Mutations in a minibinder against a Chloroflexota GCN5 N-acetyltransferase

The target is N-acetyltransferase GCN5 from Chloroflexota.

Target sequence: MPEIRNITIENWQAIIDLKVRDDQKNFVASNLYSIAQSKFGDEYEGHWDLFPFAIYDEDKPVGFLMYALNFEHPTHQAYIQRLMVDENFQGKGYGKFGMNWMLDFFRADERIKVVGISYEPHNEVARKLYASLGFVETGKIVDGETEAVLKLR

Starting binder sequence: MAESLSSEEMPEAFERLIRKMARILRSRGRSRRIKLSPEEEQFARQFLGADLRADQDPGIKQTFEQMVDVLRRNGDDPEALRRFFRERREQ

Structure prediction before any mutation:
Amino acid sequence: MPEIRNITIENWQAIIDLKVRDDQKNFVASNLYSIAQSKFGDEYEGHWDLFPFAIYDEDKPVGFLMYALNFEHPTHQAYIQRLMVDENFQGKGYGKFGMNWMLDFFRADERIKVVGISYEPHNEVARKLYASLGFVETGKIVDGETEAVLKLR
Amino acid sequence: MAESLSSEEMPEAFERLIRKMARILRSRGRSRRIKLSPEEEQFARQFLGADLRADQDPGIKQTFEQMVDVLRRNGDDPEALRRFFRERREQ
């Protein structure tokens, strides 16, 4: 059964060693960068607090996710900033598990009305996954990426 | 860095780690096309190892988080941490 775990001194190297397929590497930032970034937060139309986690199945790390929160942002208060599944574990539902875990967390907080996400225009795996979860493309391009949103309330 | 330290005894090297990491990250945002140079990757690994080891000591963890916050809000101001530590000593 998959679960979400904190990133710790005991597991962080295993998490940064997770890799996507070569044809996906331009769609995903390194986990090293993302975890380091999370210690500072992100400055994008205000300050965003970043929350990174590992996806596990039993005792094996299989993926990584990170979400961002800015409750004062005018168009979305949560943002799904990173989601990756290791190449050896793809196609087994771990990505959707991570997405649903984040969305359940966001739905529980009344301050979060809209969830944002973006992805490379050619990333068909991401596009299909997010559409299946109810994300709708806004028509905007942000830093060369397709923007999509999910209204929670 | 595993040793128990007060904020007044925080090593200069730890401050340097935080400042350099802040500079590496400052203008890269949400982009997924970020590529760290081999030197930047080595430094980021040193930073992250130090940060996560600090989590094992609540006093060091608190000081580390406060230093990150001060440096994030004040950029490269060389006096920001000195003011922070001075104010802490006076409390």
């Amino acid at each position: 059964m998959p679960e979400i775990r904190n990133i710790t001194i005991e597991n962080w190297q295993a998490i940064i060693d997770l890799k996507v397929r070569d044809d996906q590497k331009n769609f995903v930032a390194s986990n090293l960068y993302s975890i380091a970034q999370s210690k500072f937060g992100d400055e994008y139309e205000g300050h965003w607090d970043l929350f990174p986690f590992a996806i596990y199945d039993e005792d094996k790390p299989v993926g990584f996710l990170m979400y961002a929160l800015n409750f004062e942002h005018p168009t979305h208060q949560a943002y799904i900033q990173r989601l990756m599944v290791d190449e050896n574990f793809q196609g087994k539902g771990y990505g959707k598990f991570g997405m649903n875990w984040m969305l359940d967390f966001f739905r529980a907080d009344e301050r979060i009305k809209v969830v944002g996400i973006s992805y490379e225009p050619h990333n068909e795996v991401a596009r299909k996954l997010y559409a299946s979860l109810g994300f709708v493309e806004t028509g905007k391009i942000v830093d060369g990426e397709t923007e999509a949103v999910l209204k929670l309330r | 860095m595993a040793e128990s330290l007060s904020s007044e005894e925080m090593p200069e090297a730890f401050e340097r780690l935080i400042r350099k990491m802040a500079r590496i990250l400052r203008s890269r945002g949400r982009s997924r096309r970020i590529k760290l140079s081999p030197e930047e990757e080595q430094f980021a690994r040193q930073f992250l190892g130090a940060d996560l080891r600090a989590d094992q000591d609540p006093g060091i963890k608190q000081t580390f988080e406060q230093m990150v916050d001060v440096l994030r809000r004040n950029g490269d101001d060389p006096e920001a941490l000195r003011r922070f530590f001075r104010e802490r000593r006076e409390q």

All structures and binding effects described here are computed predictions, not experimental measurements.

1. The first design combines Leu48→Ser, Arg53→Lys and Gln56→Gly in the binder's second helix. Leu48 contacts target Trp12 and Ile35, and the other two touch target Ile9. The set is predicted to be strongly deleterious, and the binder cannot be placed reliably. Lost hydrophobic contact and a helix-weakening glycine may both contribute. The starting design remains the current lead.

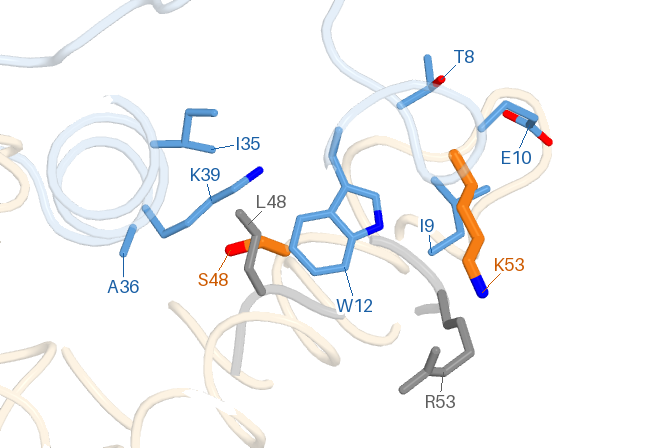
Leu48→Ser and Arg53→Lys, overlaid on the earlier pose near target Ile9, Trp12 and Ile35, with old side chains gray, new ones orange and target residues blue. Throughout, dashed lines are the polar contacts of just the one model drawn; the text follows the consensus of the predictions, so the two can differ.

2. Leu52→Arg replaces a second-helix residue resting against target Thr8, Ile9 and Trp12. The mutation is predicted to be neutral and is not retained. Arginine keeps these contacts and hydrogen-bonds to the backbone of target Ile7, a gain perhaps offset by the like charge of nearby target Lys39.

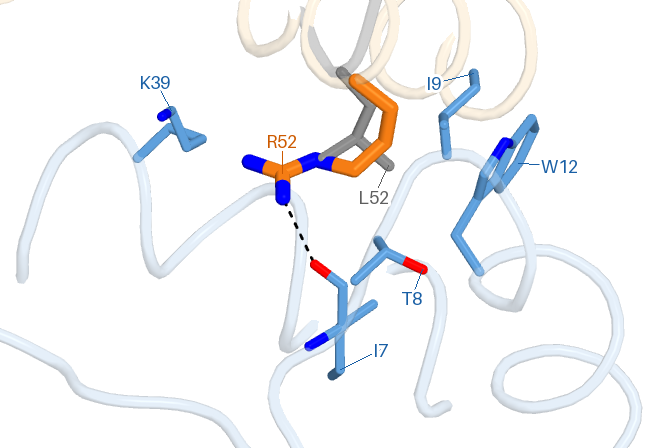
Leu52→Arg with target Ile7, Thr8, Ile9, Trp12 and Lys39.

3. Glu41→Arg, Leu52→Phe and Arg53→Glu alter second-helix residues touching target Leu32, the Thr8–Ile9–Trp12 patch and Ile9, respectively. Together they are predicted to be very harmful and are discarded. No dependable binding geometry emerges, so the two charge reversals and the added ring cannot be assessed separately.

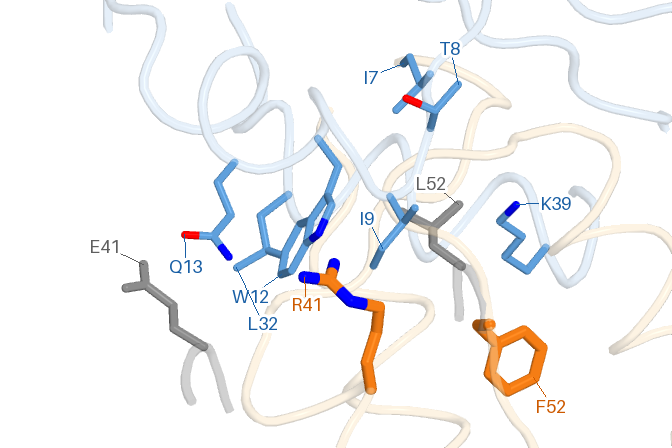
Leu52→Phe and Glu41→Arg, overlaid on the earlier pose near target Ile9, Trp12 and Leu32.

4. Leu48→Val shortens the side chain facing target Trp12 and Ile35. This is predicted to be beneficial, and the design becomes the current lead. Valine keeps both contacts and adds target Leu32 and Ala36, suggesting that a compact hydrophobic group lets the helix seat more closely.

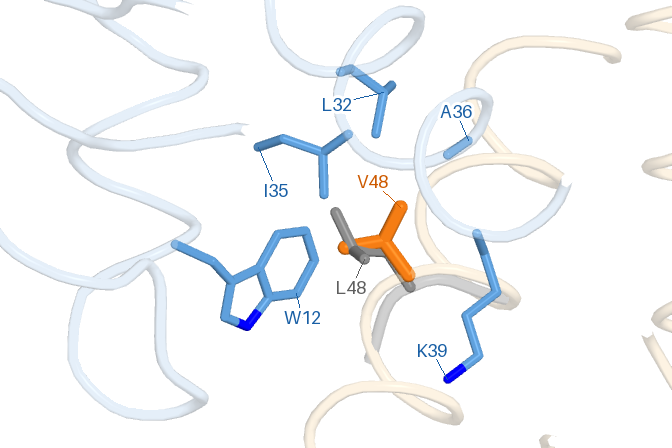
Leu48→Val with target Trp12, Leu32, Ile35 and Ala36.

5. Ser37→Thr changes a binder loop residue that has no persistent target contact. The substitution is predicted to be harmless and is not kept. Threonine also stays clear of the target, which probably explains why its extra methyl group matters little.

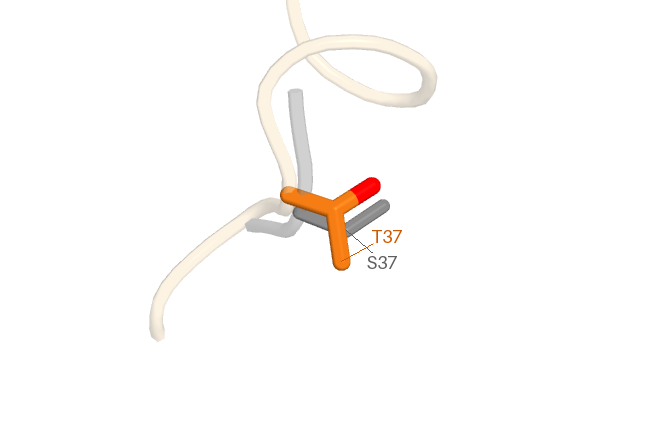
Ser37→Thr, with no target residue near enough to draw.

6. This design carries Ile18→Leu, Arg45→Met and Phe47→Leu. Ile18, in the first helix, touches target Phe40; in the second, Arg45 touches target Leu32, and Phe47 spans target Ala36, Lys39 and Phe40. The combination is predicted to be deleterious and is dropped. Met45 adds target Trp12 and Ile16, but Leu18 disengages and Leu47 retains only Phe40. Thinner packing around that ring plausibly outweighs the gain.

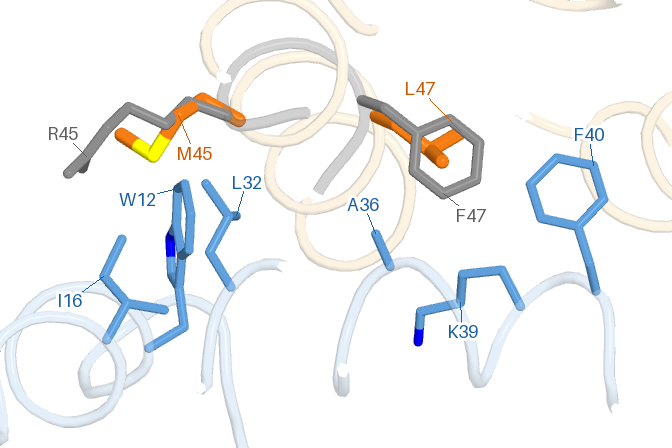
Arg45→Met and Phe47→Leu with target Trp12, Ile16, Leu32, Ala36, Lys39 and Phe40.

7. Arg30→Ala and Asp51→Gln accompany Phe47→Leu. In the current lead, loop residue Arg30 forms a salt bridge with target Asp42, contacts Tyr44 and Tyr79, and makes a backbone hydrogen bond to Arg82. Binder Asp51 pairs with target Lys39, which Phe47 also touches. These mutations are predicted to be harmful and are not adopted. Ala30 only grazes target Asp143, Leu47 scarcely reaches Phe40, and Gln51 meets Lys39 without a charge pair. Any of these losses could contribute.

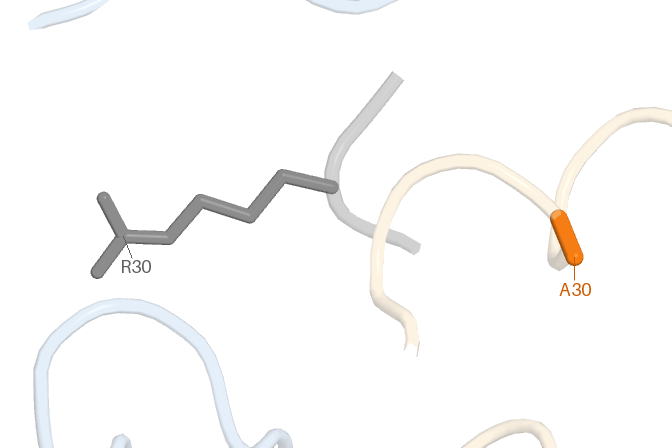
Arg30→Ala, with the earlier binder overlaid on the new pose and no target residue in range.

8. Phe47→Gln and the third-helix mutation Val68→Glu replace two hydrophobic residues adjoining target Lys39 and Phe40. The pair is predicted to be strongly deleterious, leaving the current lead in place. Glu68 keeps both neighbors, but Gln47 only brushes Lys39, and binder Ile18 loses Phe40. Polar groups probably make a poor cover for this aromatic surface.

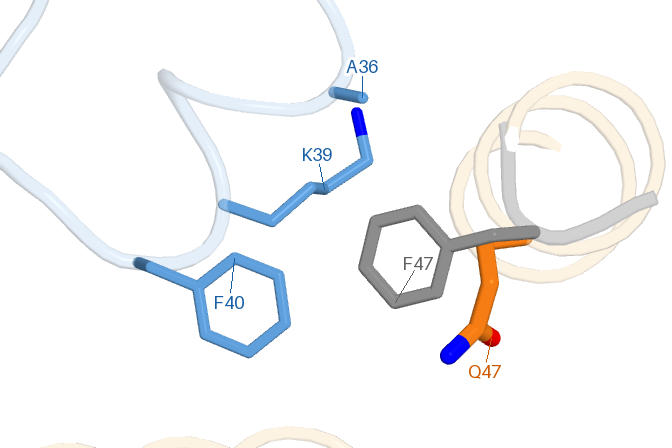
Phe47→Gln with target Ala36, Lys39 and Phe40.

9. Arg30→Tyr, Asp51→Tyr and Val68→Ala change the residues paired with target Asp42 and Lys39, along with the valine beside Lys39 and Phe40. The design is predicted to be harmful to binding and is set aside. Tyr30 touches only Asp42, Tyr51 lies against Lys39, and Ala68 retains only Phe40. The uncharged rings cannot replace the salt bridges, a likely part of the cost.

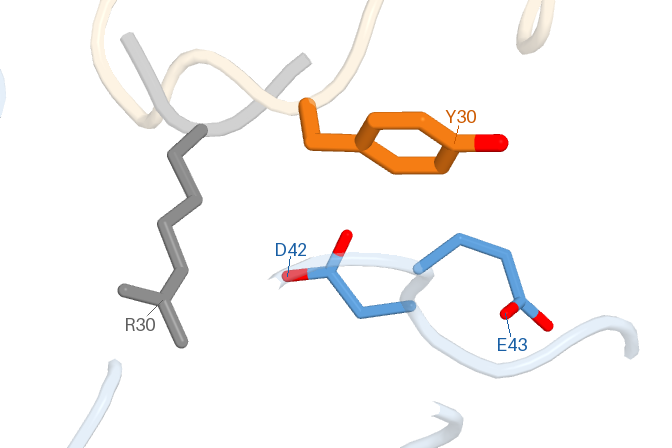
Arg30→Tyr, with the earlier binder overlaid on the new pose, near target Asp42 and Glu43.

10. Glu3→Arg alters an N-terminal residue with no lasting target contact, while Ala44→Thr enlarges a second-helix residue facing target Leu32. The pair is predicted to be helpful and joins Val48 in the current lead. Arg3 remains unengaged, Thr44 still touches Leu32, and binder Ser31 gains a backbone hydrogen bond to target Arg82. Threonine may fill the space better, but neither mutation is tested alone.

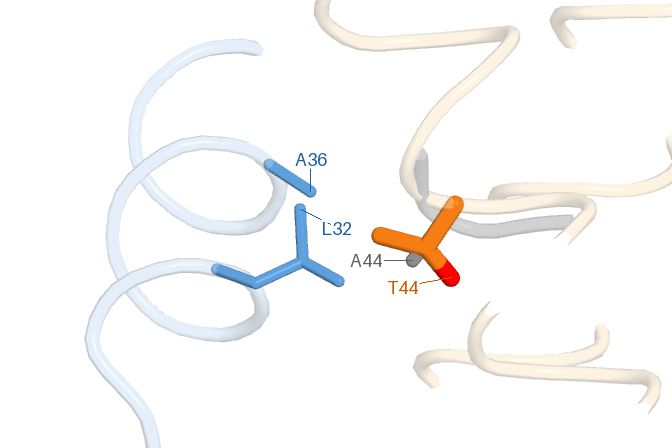
Ala44→Thr with target Leu32 and Ala36.

11. Arg53→Ile and Glu65→Arg replace a residue touching target Ile9 and a third-helix residue forming a salt bridge with target Lys39. Their joint effect is predicted to be neutral, and neither is retained. Ile53 preserves its contact, whereas Arg65 makes no stable one. Either that bridge contributes little or isoleucine compensates for it.

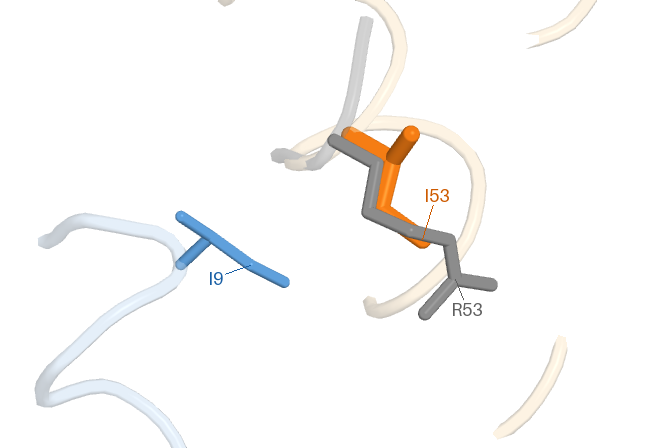
Arg53→Ile with target Ile9.

12. Arg30→Thr and Ile34→Leu in the loop are combined with Arg72→Glu in the third helix. Arg30 now contacts target Tyr44, Trp48, Tyr79 and Gln81 and hydrogen-bonds with His76 and Arg82. Ile34 touches target Tyr33, and Arg72 touches target His47. The set is predicted to be deleterious and is discarded. Thr30 reaches only target Asp42, Leu34 disengages, and Glu72 meets target Phe40 while approaching Glu43. A looser loop and repulsion between the glutamates are both plausible causes.

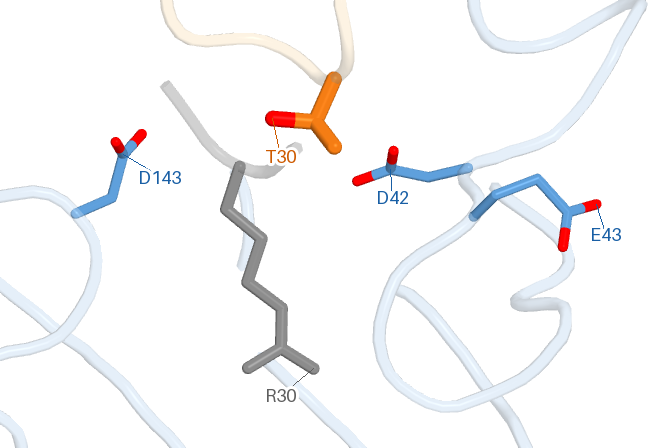
Arg30→Thr, with the earlier binder overlaid on the new pose, near target Asp42, Glu43 and Asp143.

13. Leu52→Tyr puts a ring where leucine contacts target Ile7, Thr8, Ile9 and Trp12. This mutation is predicted to be harmful and is not carried forward. Tyrosine adds target Ile35, but binder Arg53 loses Ile9. Since flexible arginine is tolerated here, the rigid ring may be what disturbs the fit.

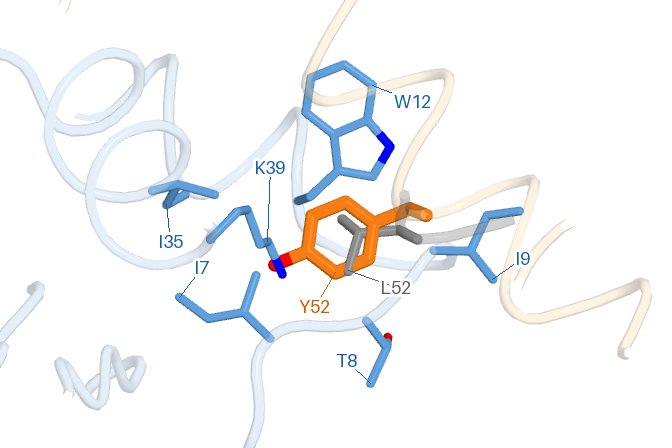
Leu52→Tyr with target Ile7, Thr8, Ile9, Trp12 and Ile35.

14. Arg30→Ile, Leu36→Ile and Phe47→Gln affect the arginine near target Tyr44 and Tyr79, a loop contact with target Tyr33, and the ring against target Phe40. The result is predicted to be severely deleterious, so the current lead stands. The binder's position becomes uncertain, and no contact explains the loss directly, although Gln47 is shared with design 8.

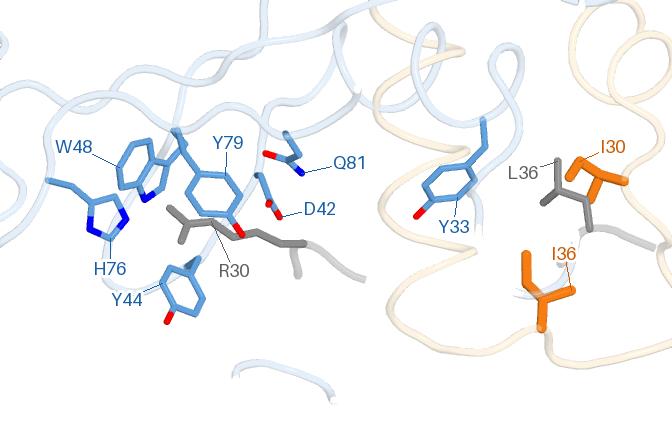
Arg30→Ile and Leu36→Ile, overlaid on the earlier pose near target Tyr33, Tyr44 and Tyr79.

15. Leu25→Gln and Leu36→Phe change two residues touching target Tyr33. Leu25, in the first helix, also makes a backbone hydrogen bond to it and contacts target Gln37 and Phe40. The pair is predicted to be very harmful and is dropped. Both replacements keep their neighbors, with Gln25 hydrogen-bonding to Tyr33, but binder Arg32 loses a backbone hydrogen bond with target Ala29. The contacts explain little of so large an effect; a polar group between aromatic rings or crowding by Phe36 may contribute.

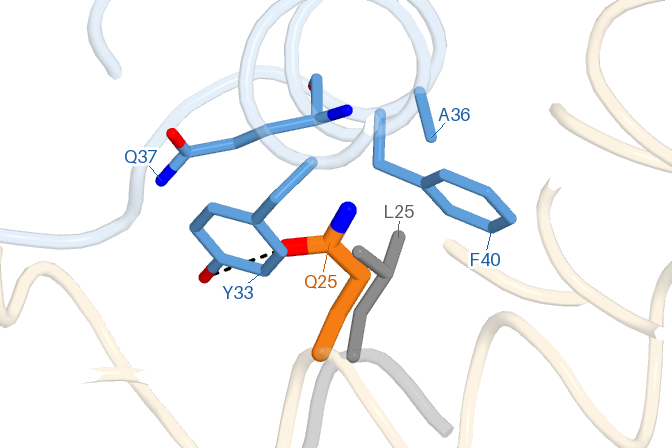
Leu25→Gln with target Tyr33, Ala36, Gln37 and Phe40.

16. This design introduces Arg28→Lys, Ile34→Pro and Gly49→Ala. Arg28, ending the first helix, has no consistent target contact, Ile34 touches target Tyr33, and Gly49 grazes target Ile9 and Trp12. The mutations are predicted to be beneficial and all enter the current lead. Lys28 reaches Tyr33, Pro34 contacts Tyr33 and target Ala29, and Ala49 rests against Trp12. Binder Arg33 gains a salt bridge with target Glu145, while Arg30 loses target Tyr79 and Arg82. Proline may stiffen the loop and alanine stabilize the helix, though their contributions are not separated.

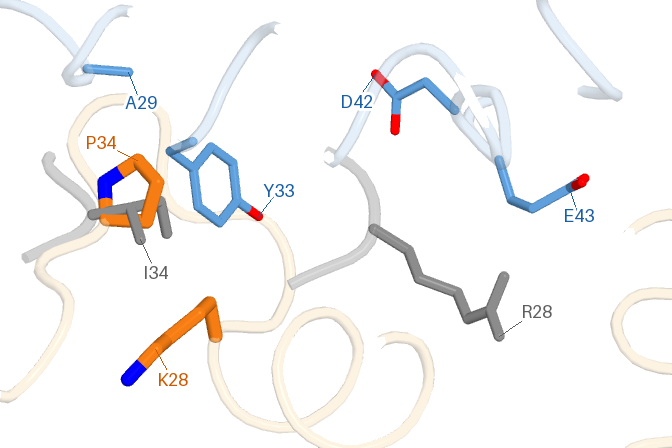
Ile34→Pro and Arg28→Lys with target Ala29, Tyr33, Asp42 and Glu43.

17. Leu25→Tyr, Arg33→Gly and Arg72→Lys are applied together. Leu25 contacts target Tyr33, Gln37 and Phe40. Arg33 touches target Asn26 and Phe27 and pairs with Glu120 and Glu145, while Arg72 pairs with target Glu43 and touches His47. The design is predicted to be strongly deleterious and is not kept. Gly33 and Lys72 lose these salt bridges. Tyr25 adds target Ala36, but binder Ile18 and Met21 lose Phe40 and Ala36, respectively, suggesting that the larger ring displaces the first helix.

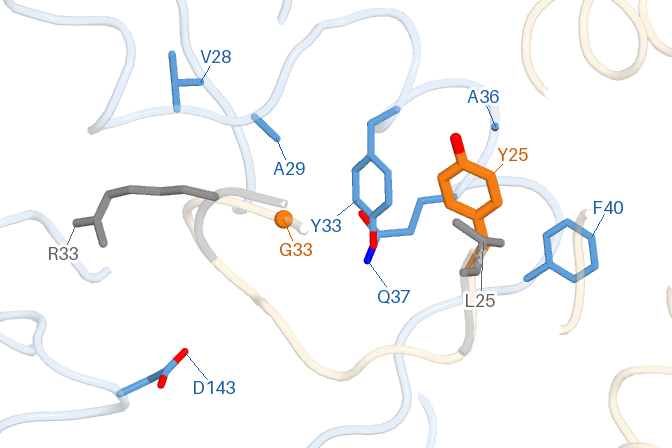
Leu25→Tyr and Arg33→Gly with target Ala29, Tyr33, Ala36, Gln37 and Phe40.

18. Leu25→Tyr and Arg33→Gly replace the same Tyr33-facing leucine and glutamate-paired arginine, with binder Arg72 intact. This pair is also predicted to be very harmful, so Lys72 is not needed for the decline. Binder Ile18 and Met21 lose the same contacts, and Arg32 again pairs with target Glu120 without rescuing the design. Helix displacement and the loss of Arg33 remain inseparable explanations.

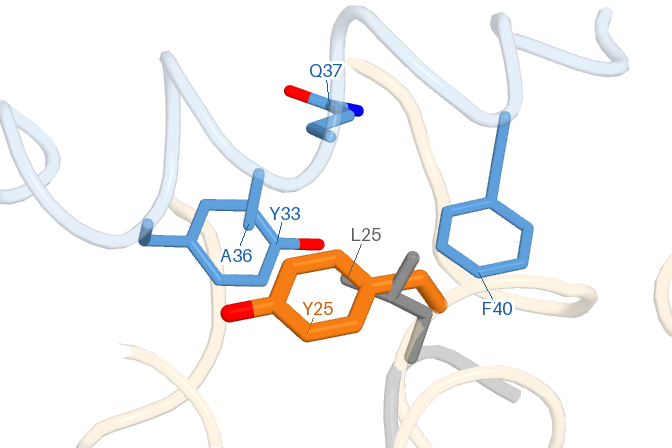
Leu25→Tyr with target Tyr33, Ala36, Gln37 and Phe40.

Design 16 is the best overall and is predicted to bind far better than the starting design, with a confidently modelled interface. It carries Glu3→Arg, Arg28→Lys, Ile34→Pro, Ala44→Thr, Leu48→Val and Gly49→Ala.

Final binder sequence: MARSLSSEEMPEAFERLIRKMARILRSKGRSRRPKLSPEEEQFTRQFVAADLRADQDPGIKQTFEQMVDVLRRNGDDPEALRRFFRERREQ

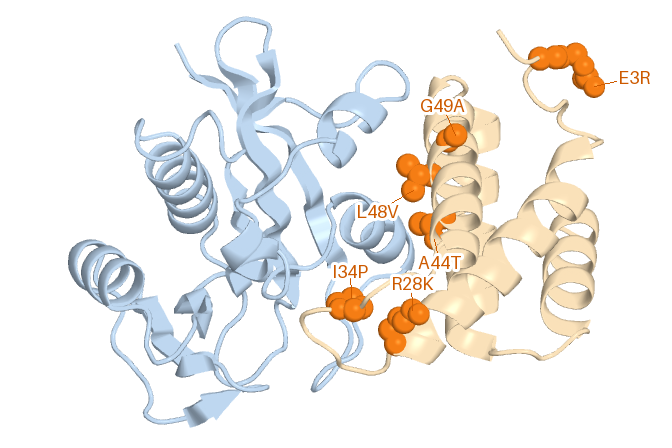
The final complex, with the target pale blue, the binder pale orange and side chains that differ from the start as orange spheres.

The predictions favor close hydrophobic packing along the target helix spanning Leu32 to Phe40. Binder Ile18, Met21, Ala22, Leu25, Phe47 and Val68 surround target Phe40, while Leu25, Lys28, Pro34 and Leu36 cover target Tyr33. Compact side chains at binder positions 44, 48 and 49 suit the surface around target Trp12 and Leu32, with Val48 the only gain isolated by a single mutation. Position 52 accepts leucine or arginine but disfavors tyrosine.

Around this core, the predictions favor complementary charges: binder Arg32 and Arg33 toward target Glu145 and Glu120, Asp51 toward target Lys39, and Arg72 toward target Glu43. Designs that replace binder Leu25, Arg30, Arg33, Phe47 or Asp51 all fare worse, though always with other mutations present. On that evidence, the changes to avoid are polar residues in the hydrophobic core, bulky rings in place of well-fitted leucines, and shortening of the loop arginines.